# Nanobody variants against a histidine triad protein

The binder covers a patch on a histidine triad (HIT) family protein where a short strand and its adjoining loop lie beside a helix. The surface mixes backbone hydrogen-bonding groups, hydrophobic side chains and charges of both signs.

Target: MFARADCVFCAIEAGDAPAKIVARWLDAIAFTPLNPVTPGHTLVIPRVHVPDAVTDPAVTAATMHRAAGFAHEAFDHCNLITSVGEPATQTVFHLHIHVVPRTAGDGLLLPWTPQHAARYLTQD

Starting nanobody: QVQLVESGGGLVQAGGSLRLSCAASGRTSSLLAMGWFRQAQGKEREFVATIELLEDTTYYTNSVKGRFTISRDDATNTVYLQMNSLKPEDTAIYYCAAAVYWKNDDYSDPDEYHYWGQGTQVTVSS

Predicted complex (target, then binder):
């Protein structure tokens, strides 16, 4: 896969758009997202353009390998998250893995976090 | 964590050869690079050589090019420094170092490396 001219992550990889780069590998880079959700929230992307985690599993495996190594060095606790498609909240179609540092009581919700209580209250 | 253990240091005559080894253990699969630094008495730690483990790309400080060769054995997680044509100015403690990623693509900066060995003494007599 070659770089895409209309991809903001390709532009960041090429040095053509600004980003705070925090880690570099031959096959990947890591940078701070524009709106971090926790201190240290990091995006890890392959340098090659693939749209998501399911299109090229070999690239995904290599990218996750880098993300795991970075996360182990940087944080005691984190989520490693990638989303495939707009219904899963993907908005940039260049594979990216969120490294989301976590602390007890930080309030960040996941799919299995209890979050239905308000719905039941309105039914009564 | 990663642990690095150097071996192979010693006393050698000028013009001689020595081979250093650095055995890595622990979570070695995440390593990007392994390399060698040295520190002479009363001096700052200086870069000697590094190998990037994905494609075996090697880098050397200018004073050792053509005399030192860095190599690795992936089966044993060991990196070697073959030192030929040794000079008295090569006398130093040699440290093995390993990086998981680069902050600034500066393989010669000690602050880029996450793990360090205890060091092995190399003494080159005239």
């Amino acid at each position: 896969m070659f770089a895409r001219a209309d991809c903001v992550f390709c532009a960041i990889e090429a040095g053509d758009a600004p980003a705070k780069i925090v880690a570099r590998w031959l096959d990947a880079i890591a940078f701070t997202p524009l709106n971090p959700v926790t201190p240290g929230h990091t995006l890890v992307i392959p340098r090659v353009h693939v749209p998501d985690a399911v299109t090229d599993p070999a690239v995904t495996a290599a990218t996750m390998h880098r993300a795991a190594g970075f996360a182990h060095e940087a944080f005691d606790h984190c989520n490693l998250i990638t989303s495939v498609g707009e219904p899963a909240t993907q908005t940039v179609f260049h594979l990216h893995i969120h490294v989301v540092p976590r602390t007890a009581g930080d309030g960040l919700l996941l799919p299995w976090t209890p979050q239905h209580a308000a719905r039941y209250l309105t039914q009564d | 964590q990663v642990q690095l253990v150097e071996s192979g240091g010693g006393l050698v005559q000028a013009g001689g050869s020595l081979r250093l080894s650095c055995a890595a253990s622990g979570r070695t699969s995440s390593l990007l690079a392994m390399g060698w630094f040295r520190q002479a008495q009363g001096k700052e730690r200086e870069f000697v050589a590094t190998i990037e483990l994905l494609e075996d790309t090697t880098y050397y400080t200018n004073s050792v090019k053509g005399r030192f060769t860095i190599s690795r054995d992936d089966a044993t997680n060991t990196v070697y420094l073959q030192m030929n044509s040794l000079k008295p100015e090569d006398t130093a403690i040699y440290y093995c170092a390993a990086a998981v990623y680069w902050k600034n693509d500066d393989y010669s900066d000690p602050d880029e490396y996450h793990y360090w060995g205890q060091g092995t003494q190399v003494t080159v007599s005239s």

All structures and binding outcomes here come from computer prediction, not measurement. Numbering is sequential along each chain, with no antibody scheme applied.

Initially, the binder's CDR3 follows the target strand at Ala23 and Arg24 and reaches the helix at Phe70 and Glu73. CDR1 touches target Trp25, His65 and His72, while CDR2 rests on target Leu26. Each variant changes the baseline, meaning the best nanobody so far.

## Lysine 103 to aspartate

The Asp103 variant is a drop, predicted to bind far worse. In CDR3, Lys103 makes a backbone hydrogen bond to target Arg24, but with aspartate the binder has no reliable placement. A carboxylate may sit poorly beside target Val22 and Ala23.

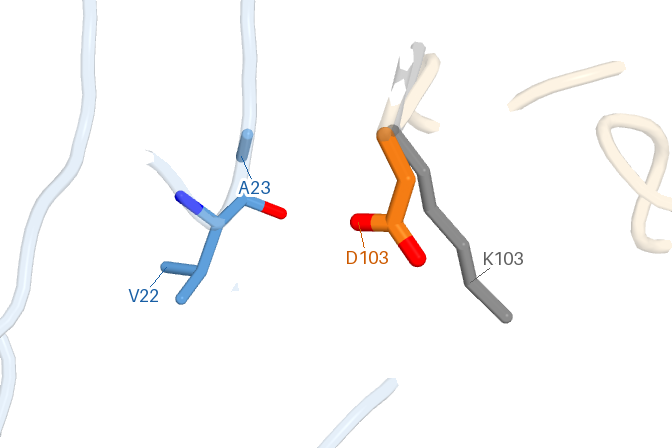
Lysine 103 (gray) to aspartate (orange), overlaid on the baseline pose near target Val22 and Ala23 (blue). Dashes in these pictures mark polar contacts in a single prediction; only those that persist from model to model count as bonds in the text.

## Tyrosine 101 to histidine, tyrosine 115 to tryptophan

Against the target, this pair is predicted to perform far worse than the baseline. In CDR3, Tyr101 packs against target Ala23, Trp25, Phe70 and Glu73, and Tyr115 hydrogen-bonds to that glutamate. No convincing complex remains. Histidine is smaller and more polar, and tryptophan lacks the hydroxyl, so either could be responsible.

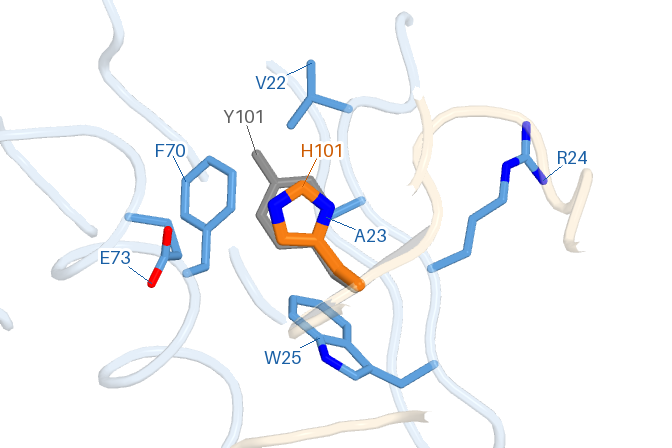
Tyrosine 101 to histidine, overlaid on the baseline pose by target Trp25 and Phe70.

## Tyrosine 101 to isoleucine, aspartate 105 to methionine

When you put in Ile101 and Met105, predicted affinity falls sharply. The changes remove both the ring at 101 and the charge behind Asp105's salt bridge to target Arg24. The docking becomes uncertain, and the two losses cannot be separated.

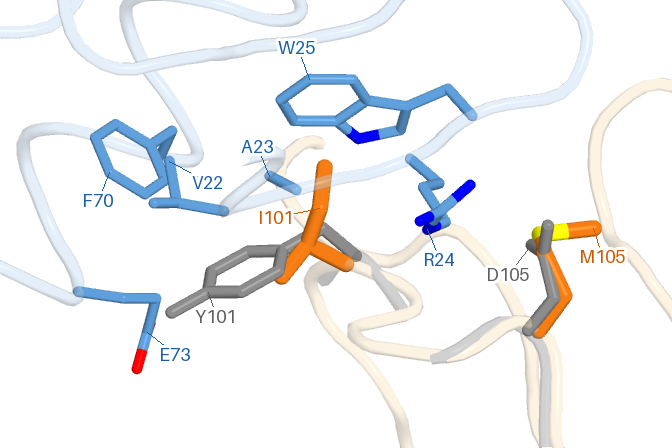
Tyrosine 101 to isoleucine and aspartate 105 to methionine, overlaid on the baseline pose near target Arg24 and Trp25.

## Tryptophan 102 to leucine, lysine 103 to arginine

For Leu102 with Arg103, the computed call is strongly unfavorable. Trp102 pairs backbone to backbone with target Arg24, next to Lys103's hydrogen bond. Side chains can disturb such pairing indirectly, but without a dependable pose the cause is unclear.

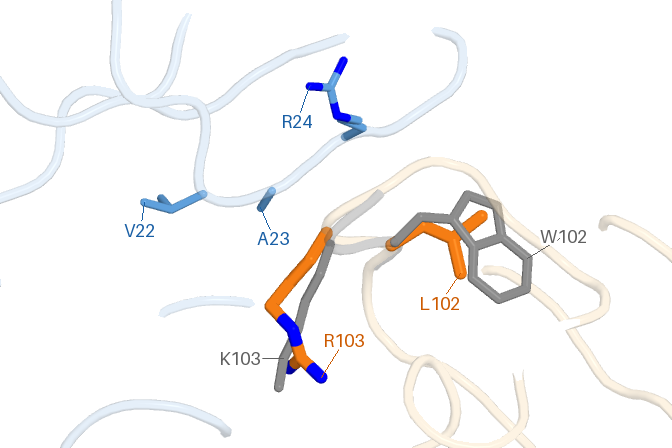
Tryptophan 102 to leucine and lysine 103 to arginine, overlaid on the baseline pose along target Val22 to Arg24.

## Tyrosine 101 to phenylalanine, tryptophan 102 to leucine

Together, Phe101 and Leu102 increase the binder's predicted affinity, and both enter the baseline. Phenylalanine keeps tyrosine's packing partners, and leucine keeps the backbone pairing with target Arg24. Shedding a hydroxyl may suit this largely hydrophobic pocket, though neither change is isolated. Leucine's acceptability here casts suspicion on Arg103 in the previous variant.

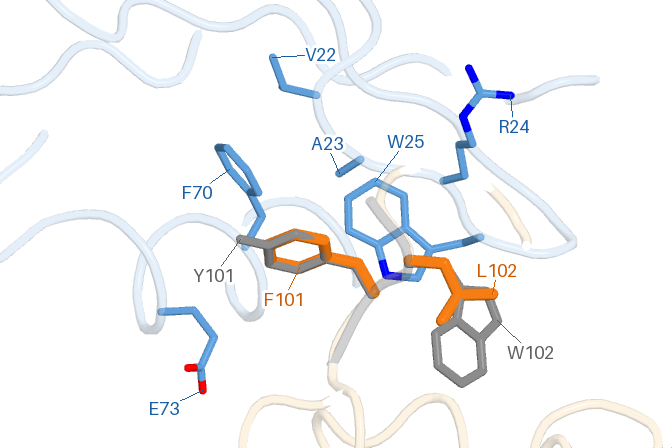
Tyrosine 101 to phenylalanine and tryptophan 102 to leucine, with target Arg24, Trp25 and Phe70.

## Leucine 54 to glutamine, leucine 102 to aspartate

This variant is expected to bind much less tightly than the baseline. Leu54, in CDR2, lies against target Leu26 and Asp27, while Leu102 pairs with the strand. With both polar, the binder finds no clear position. Aspartate favors strand geometry poorly, which may contribute.

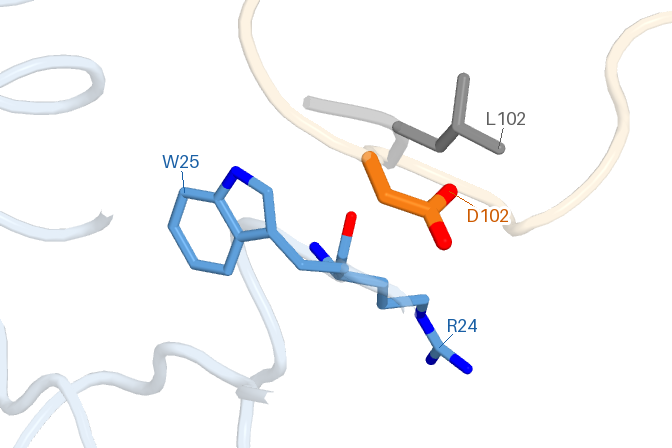
Leucine 102 to aspartate, overlaid on the baseline pose beside target Arg24 and Trp25.

## Leucine 54 to aspartate, lysine 103 to valine

The Asp54 and Val103 variant is a keeper, predicted to bind better, and becomes the baseline. Position 54 trades its packing on target Leu26 and Asp27 for a salt bridge to target Arg66. Val103 retains the backbone bond to target Arg24, and its branched side chain suits an extended backbone. Either could explain the gain.

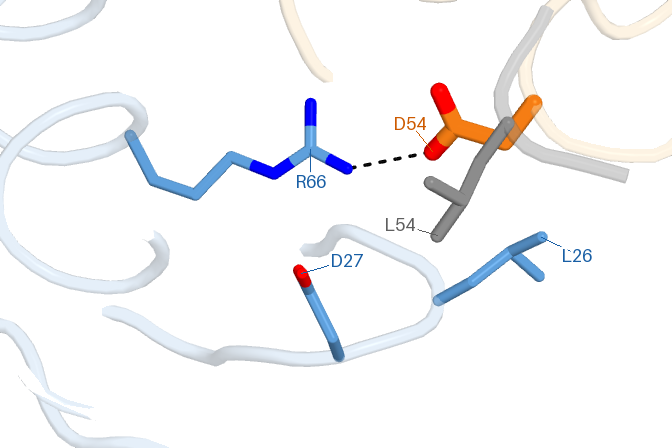
Leucine 54 to aspartate, with target Leu26, Asp27 and Arg66.

## Aspartate 54 to asparagine

In the prediction, Asn54 performs far worse than the baseline. Asparagine keeps aspartate's shape but lacks the charge for a salt bridge with target Arg66, and the binding mode becomes unresolved. A polar group here may need a charged partner to earn its place.

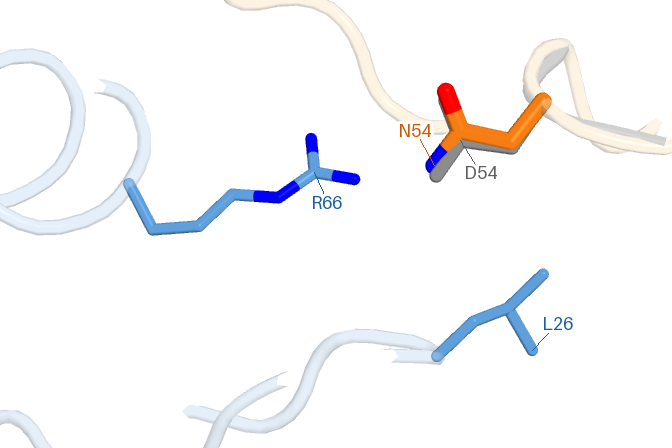
Aspartate 54 to asparagine, overlaid on the baseline pose near target Leu26 and Arg66.

## Aspartate 54 to leucine

When you put leucine back at 54, predicted affinity roughly holds, and Asp54 stays. Packing on target Leu26 and Asp27 replaces the salt bridge to target Arg66, so the site apparently accepts either. That points to Val103 as the main source of the earlier gain.

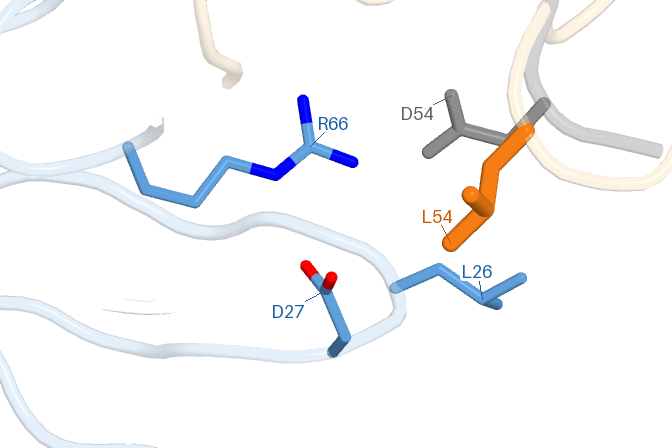
Aspartate 54 to leucine, with target Leu26, Asp27 and Arg66.

## Glutamate 52 to valine

The computed verdict on Val52 is favorable, and it is carried forward. Glu52, in CDR2, has no consistent target contact, whereas valine packs against target Leu26. Replacing an unpaired charge with a hydrophobic partner for that leucine plausibly explains the improvement.

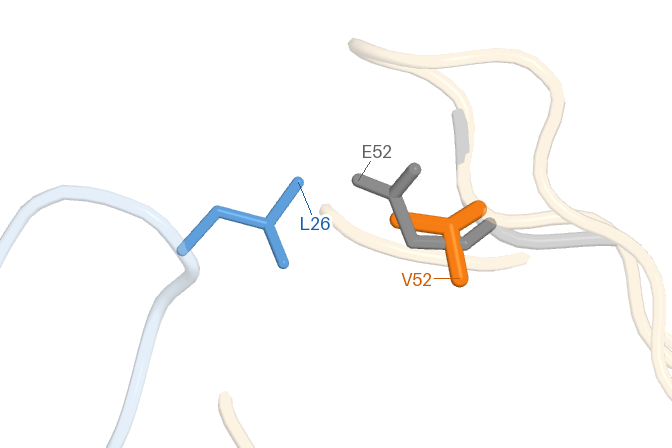
Glutamate 52 to valine, beside target Leu26.

## Serine 30 to lysine, glutamate 55 to tyrosine

Lys30 and Tyr55 greatly decrease predicted affinity. Ser30, in CDR1, only grazes target His65 and Gly69, while lysine packs on and hydrogen-bonds to target His72 and forms a salt bridge with Glu73. Tyr55, in CDR2, keeps the contact with target Leu26 and adds a hydrogen bond to its neighbor Asp27. These added contacts do not explain the loss.

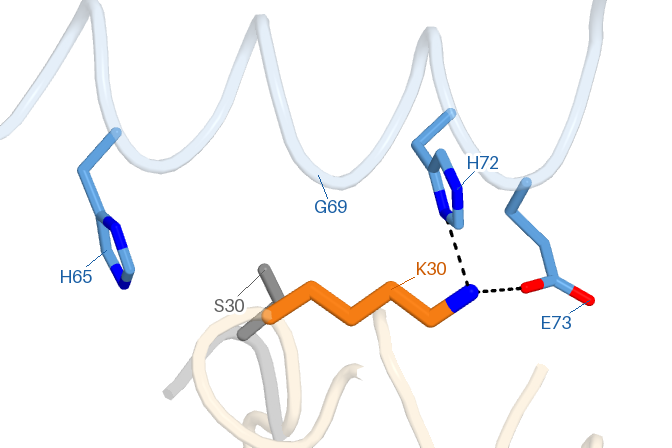
Serine 30 to lysine, with target His65, Gly69, His72 and Glu73.

## Phenylalanine 101 to leucine, valine 103 to glycine

The Leu101 and Gly103 variant is expected to bind far less tightly. Phe101's packing around target Trp25 and Phe70 and Val103's backbone bond give way to an uncertain pose. Leucine may underfill the pocket, and glycine may loosen the loop.

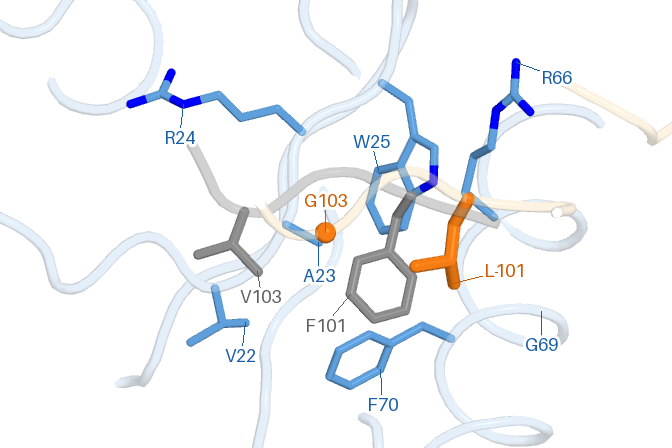
Phenylalanine 101 to leucine and valine 103 to glycine, near target Arg24, Trp25 and Phe70.

## Serine 29 to threonine, phenylalanine 101 to isoleucine

Thr29 with Ile101 is a drop, with much weaker predicted binding. Ser29, in CDR1, makes a backbone hydrogen bond to target His65, but this variant cannot be placed reliably. Losing the ring at 101 is again a suspect, although threonine's extra methyl could also matter.

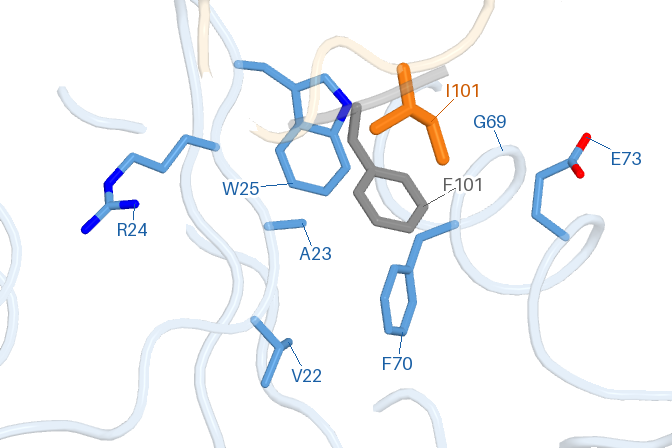
Phenylalanine 101 to isoleucine, with target Ala23, Trp25, Phe70 and Glu73.

## Serine 30 to arginine, leucine 102 to aspartate

This pair performs far below the baseline in the prediction. Arginine puts a long cation where serine skims the target helix, and aspartate alters the residue paired with target Arg24. No trustworthy complex emerges. Both changes echo earlier losses, but neither is tested alone.

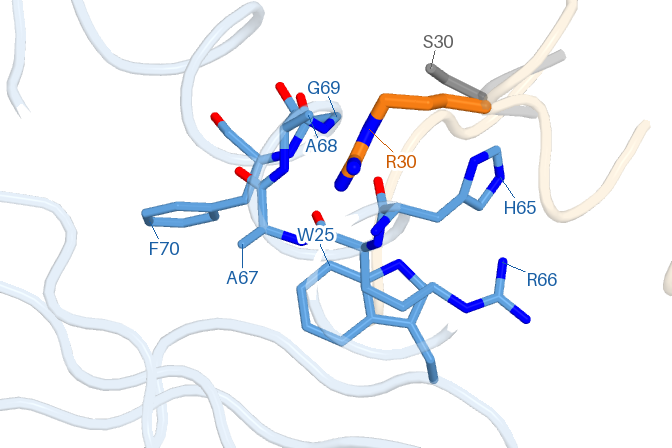
Serine 30 to arginine, overlaid on the baseline pose near target His65, Arg66 and Gly69.

## Valine 100 to methionine, aspartate 105 to tyrosine

With Met100 and Tyr105, predicted affinity falls steeply. Met100, in CDR3, keeps valine's backbone bond to target Trp25 and its packing on Glu73, but loses target Gly69. Binder Leu32 also comes away from that tryptophan. Tyr105 packs on target Arg24 as aspartate does. Methionine may be too long for this spot, though tyrosine could share the blame.

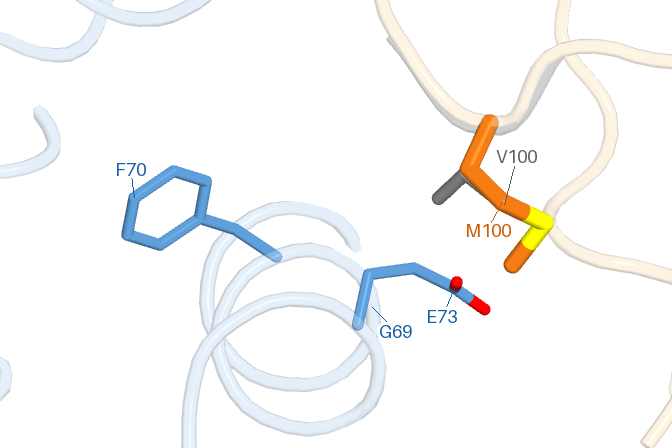
Valine 100 to methionine, with target Gly69, Phe70 and Glu73.

## Aspartate 54 to glutamine, phenylalanine 101 to tyrosine

For Gln54 with Tyr101, the predicted effect is unfavorable. Glutamine only brushes target Arg66, giving up the salt bridge, while tyrosine keeps phenylalanine's packing partners. The missing charge fits the asparagine result, but the restored hydroxyl may cost something too.

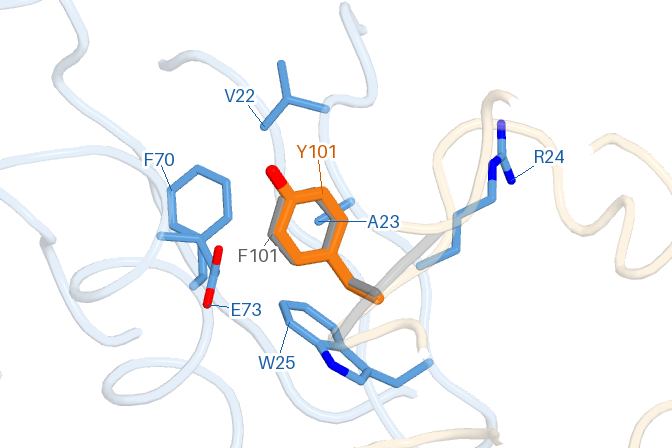
Phenylalanine 101 to tyrosine, with target Ala23, Trp25, Phe70 and Glu73.

## Glutamate 55 to aspartate, aspartate 111 to glutamate

These changes increase predicted affinity, and both join the baseline. Asp55 still packs on target Leu26, which binder Asp54 now touches as well. Position 111, in CDR3, makes no lasting target contact either way. The shorter acid at 55 may let CDR2 settle closer, though an indirect effect of Glu111 remains possible.

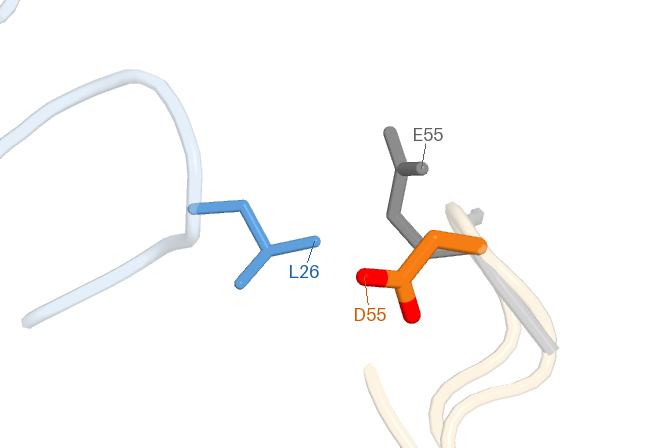
Glutamate 55 to aspartate, beside target Leu26.

## Aspartate 54 to leucine, valine 103 to lysine

This double reversion is expected to bind far less tightly than the baseline. Leu54 keeps the packing on target Leu26 but loses the salt bridge to Arg66. Lys103 retains its backbone bond, and binder Asp105 regains a salt bridge to target Arg24. Since Leu54 alone was neutral earlier, losing Val103 is the likelier cause, although the contacts do not show why.

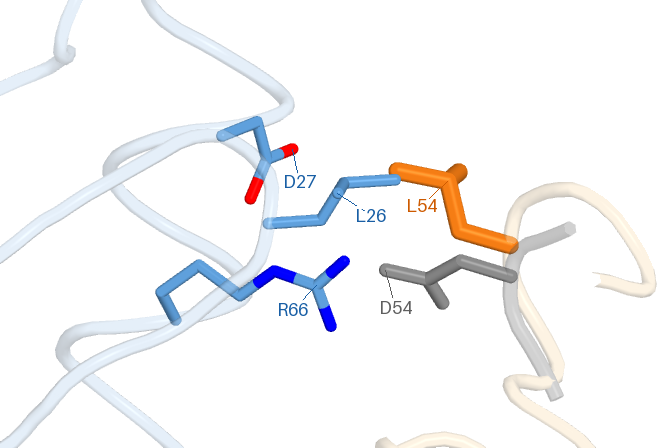
Aspartate 54 to leucine, with target Leu26, Asp27 and Arg66.

## The resulting nanobody

The best design carries Val52, Asp54, Asp55, Phe101, Leu102, Val103 and Glu111. It has a confidently modelled interface and is predicted to bind far better than the start.

Final sequence: QVQLVESGGGLVQAGGSLRLSCAASGRTSSLLAMGWFRQAQGKEREFVATIVLDDDTTYYTNSVKGRFTISRDDATNTVYLQMNSLKPEDTAIYYCAAAVFLVNDDYSDPEEYHYWGQGTQVTVSS

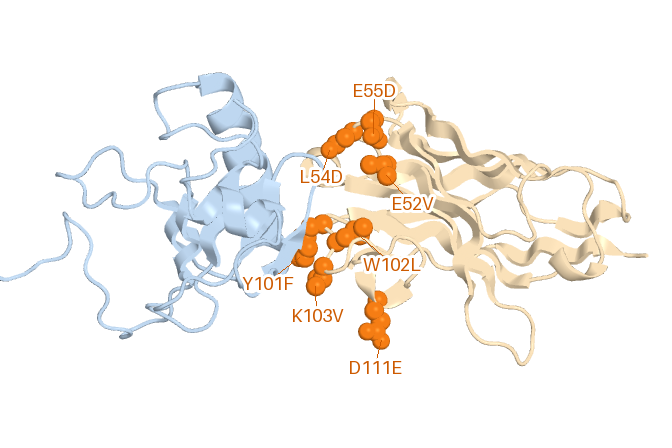
The final complex, with the target pale blue, the binder pale orange and changed side chains as orange spheres.

## What this target wants

The predictions favor a CDR3 whose backbone hydrogen-bonds to target Arg24 and Trp25, with compact valine at 100, phenylalanine at 101, leucine at 102 and valine at 103. The ring at 101 sits against target Ala23, Trp25, Phe70 and Glu73. Binder Tyr115 hydrogen-bonds to that glutamate, while binder Arg27 and Ser29 hold the helix at His72 and His65.

In CDR2, they favor valine at 52 and probably aspartate at 55, both against target Leu26. Position 54 accepts either aspartate, pairing with target Arg66, or leucine, packing on the target loop.

The clearest things to avoid, by these predictions, are asparagine at 54 and aspartate at 103. Paired changes also argue, less directly, against histidine or aliphatic residues at 101, aspartate at 102, glycine or basic residues at 103, glutamine at 54 and long cations at 30. Extra contacts alone do not guarantee better predicted binding.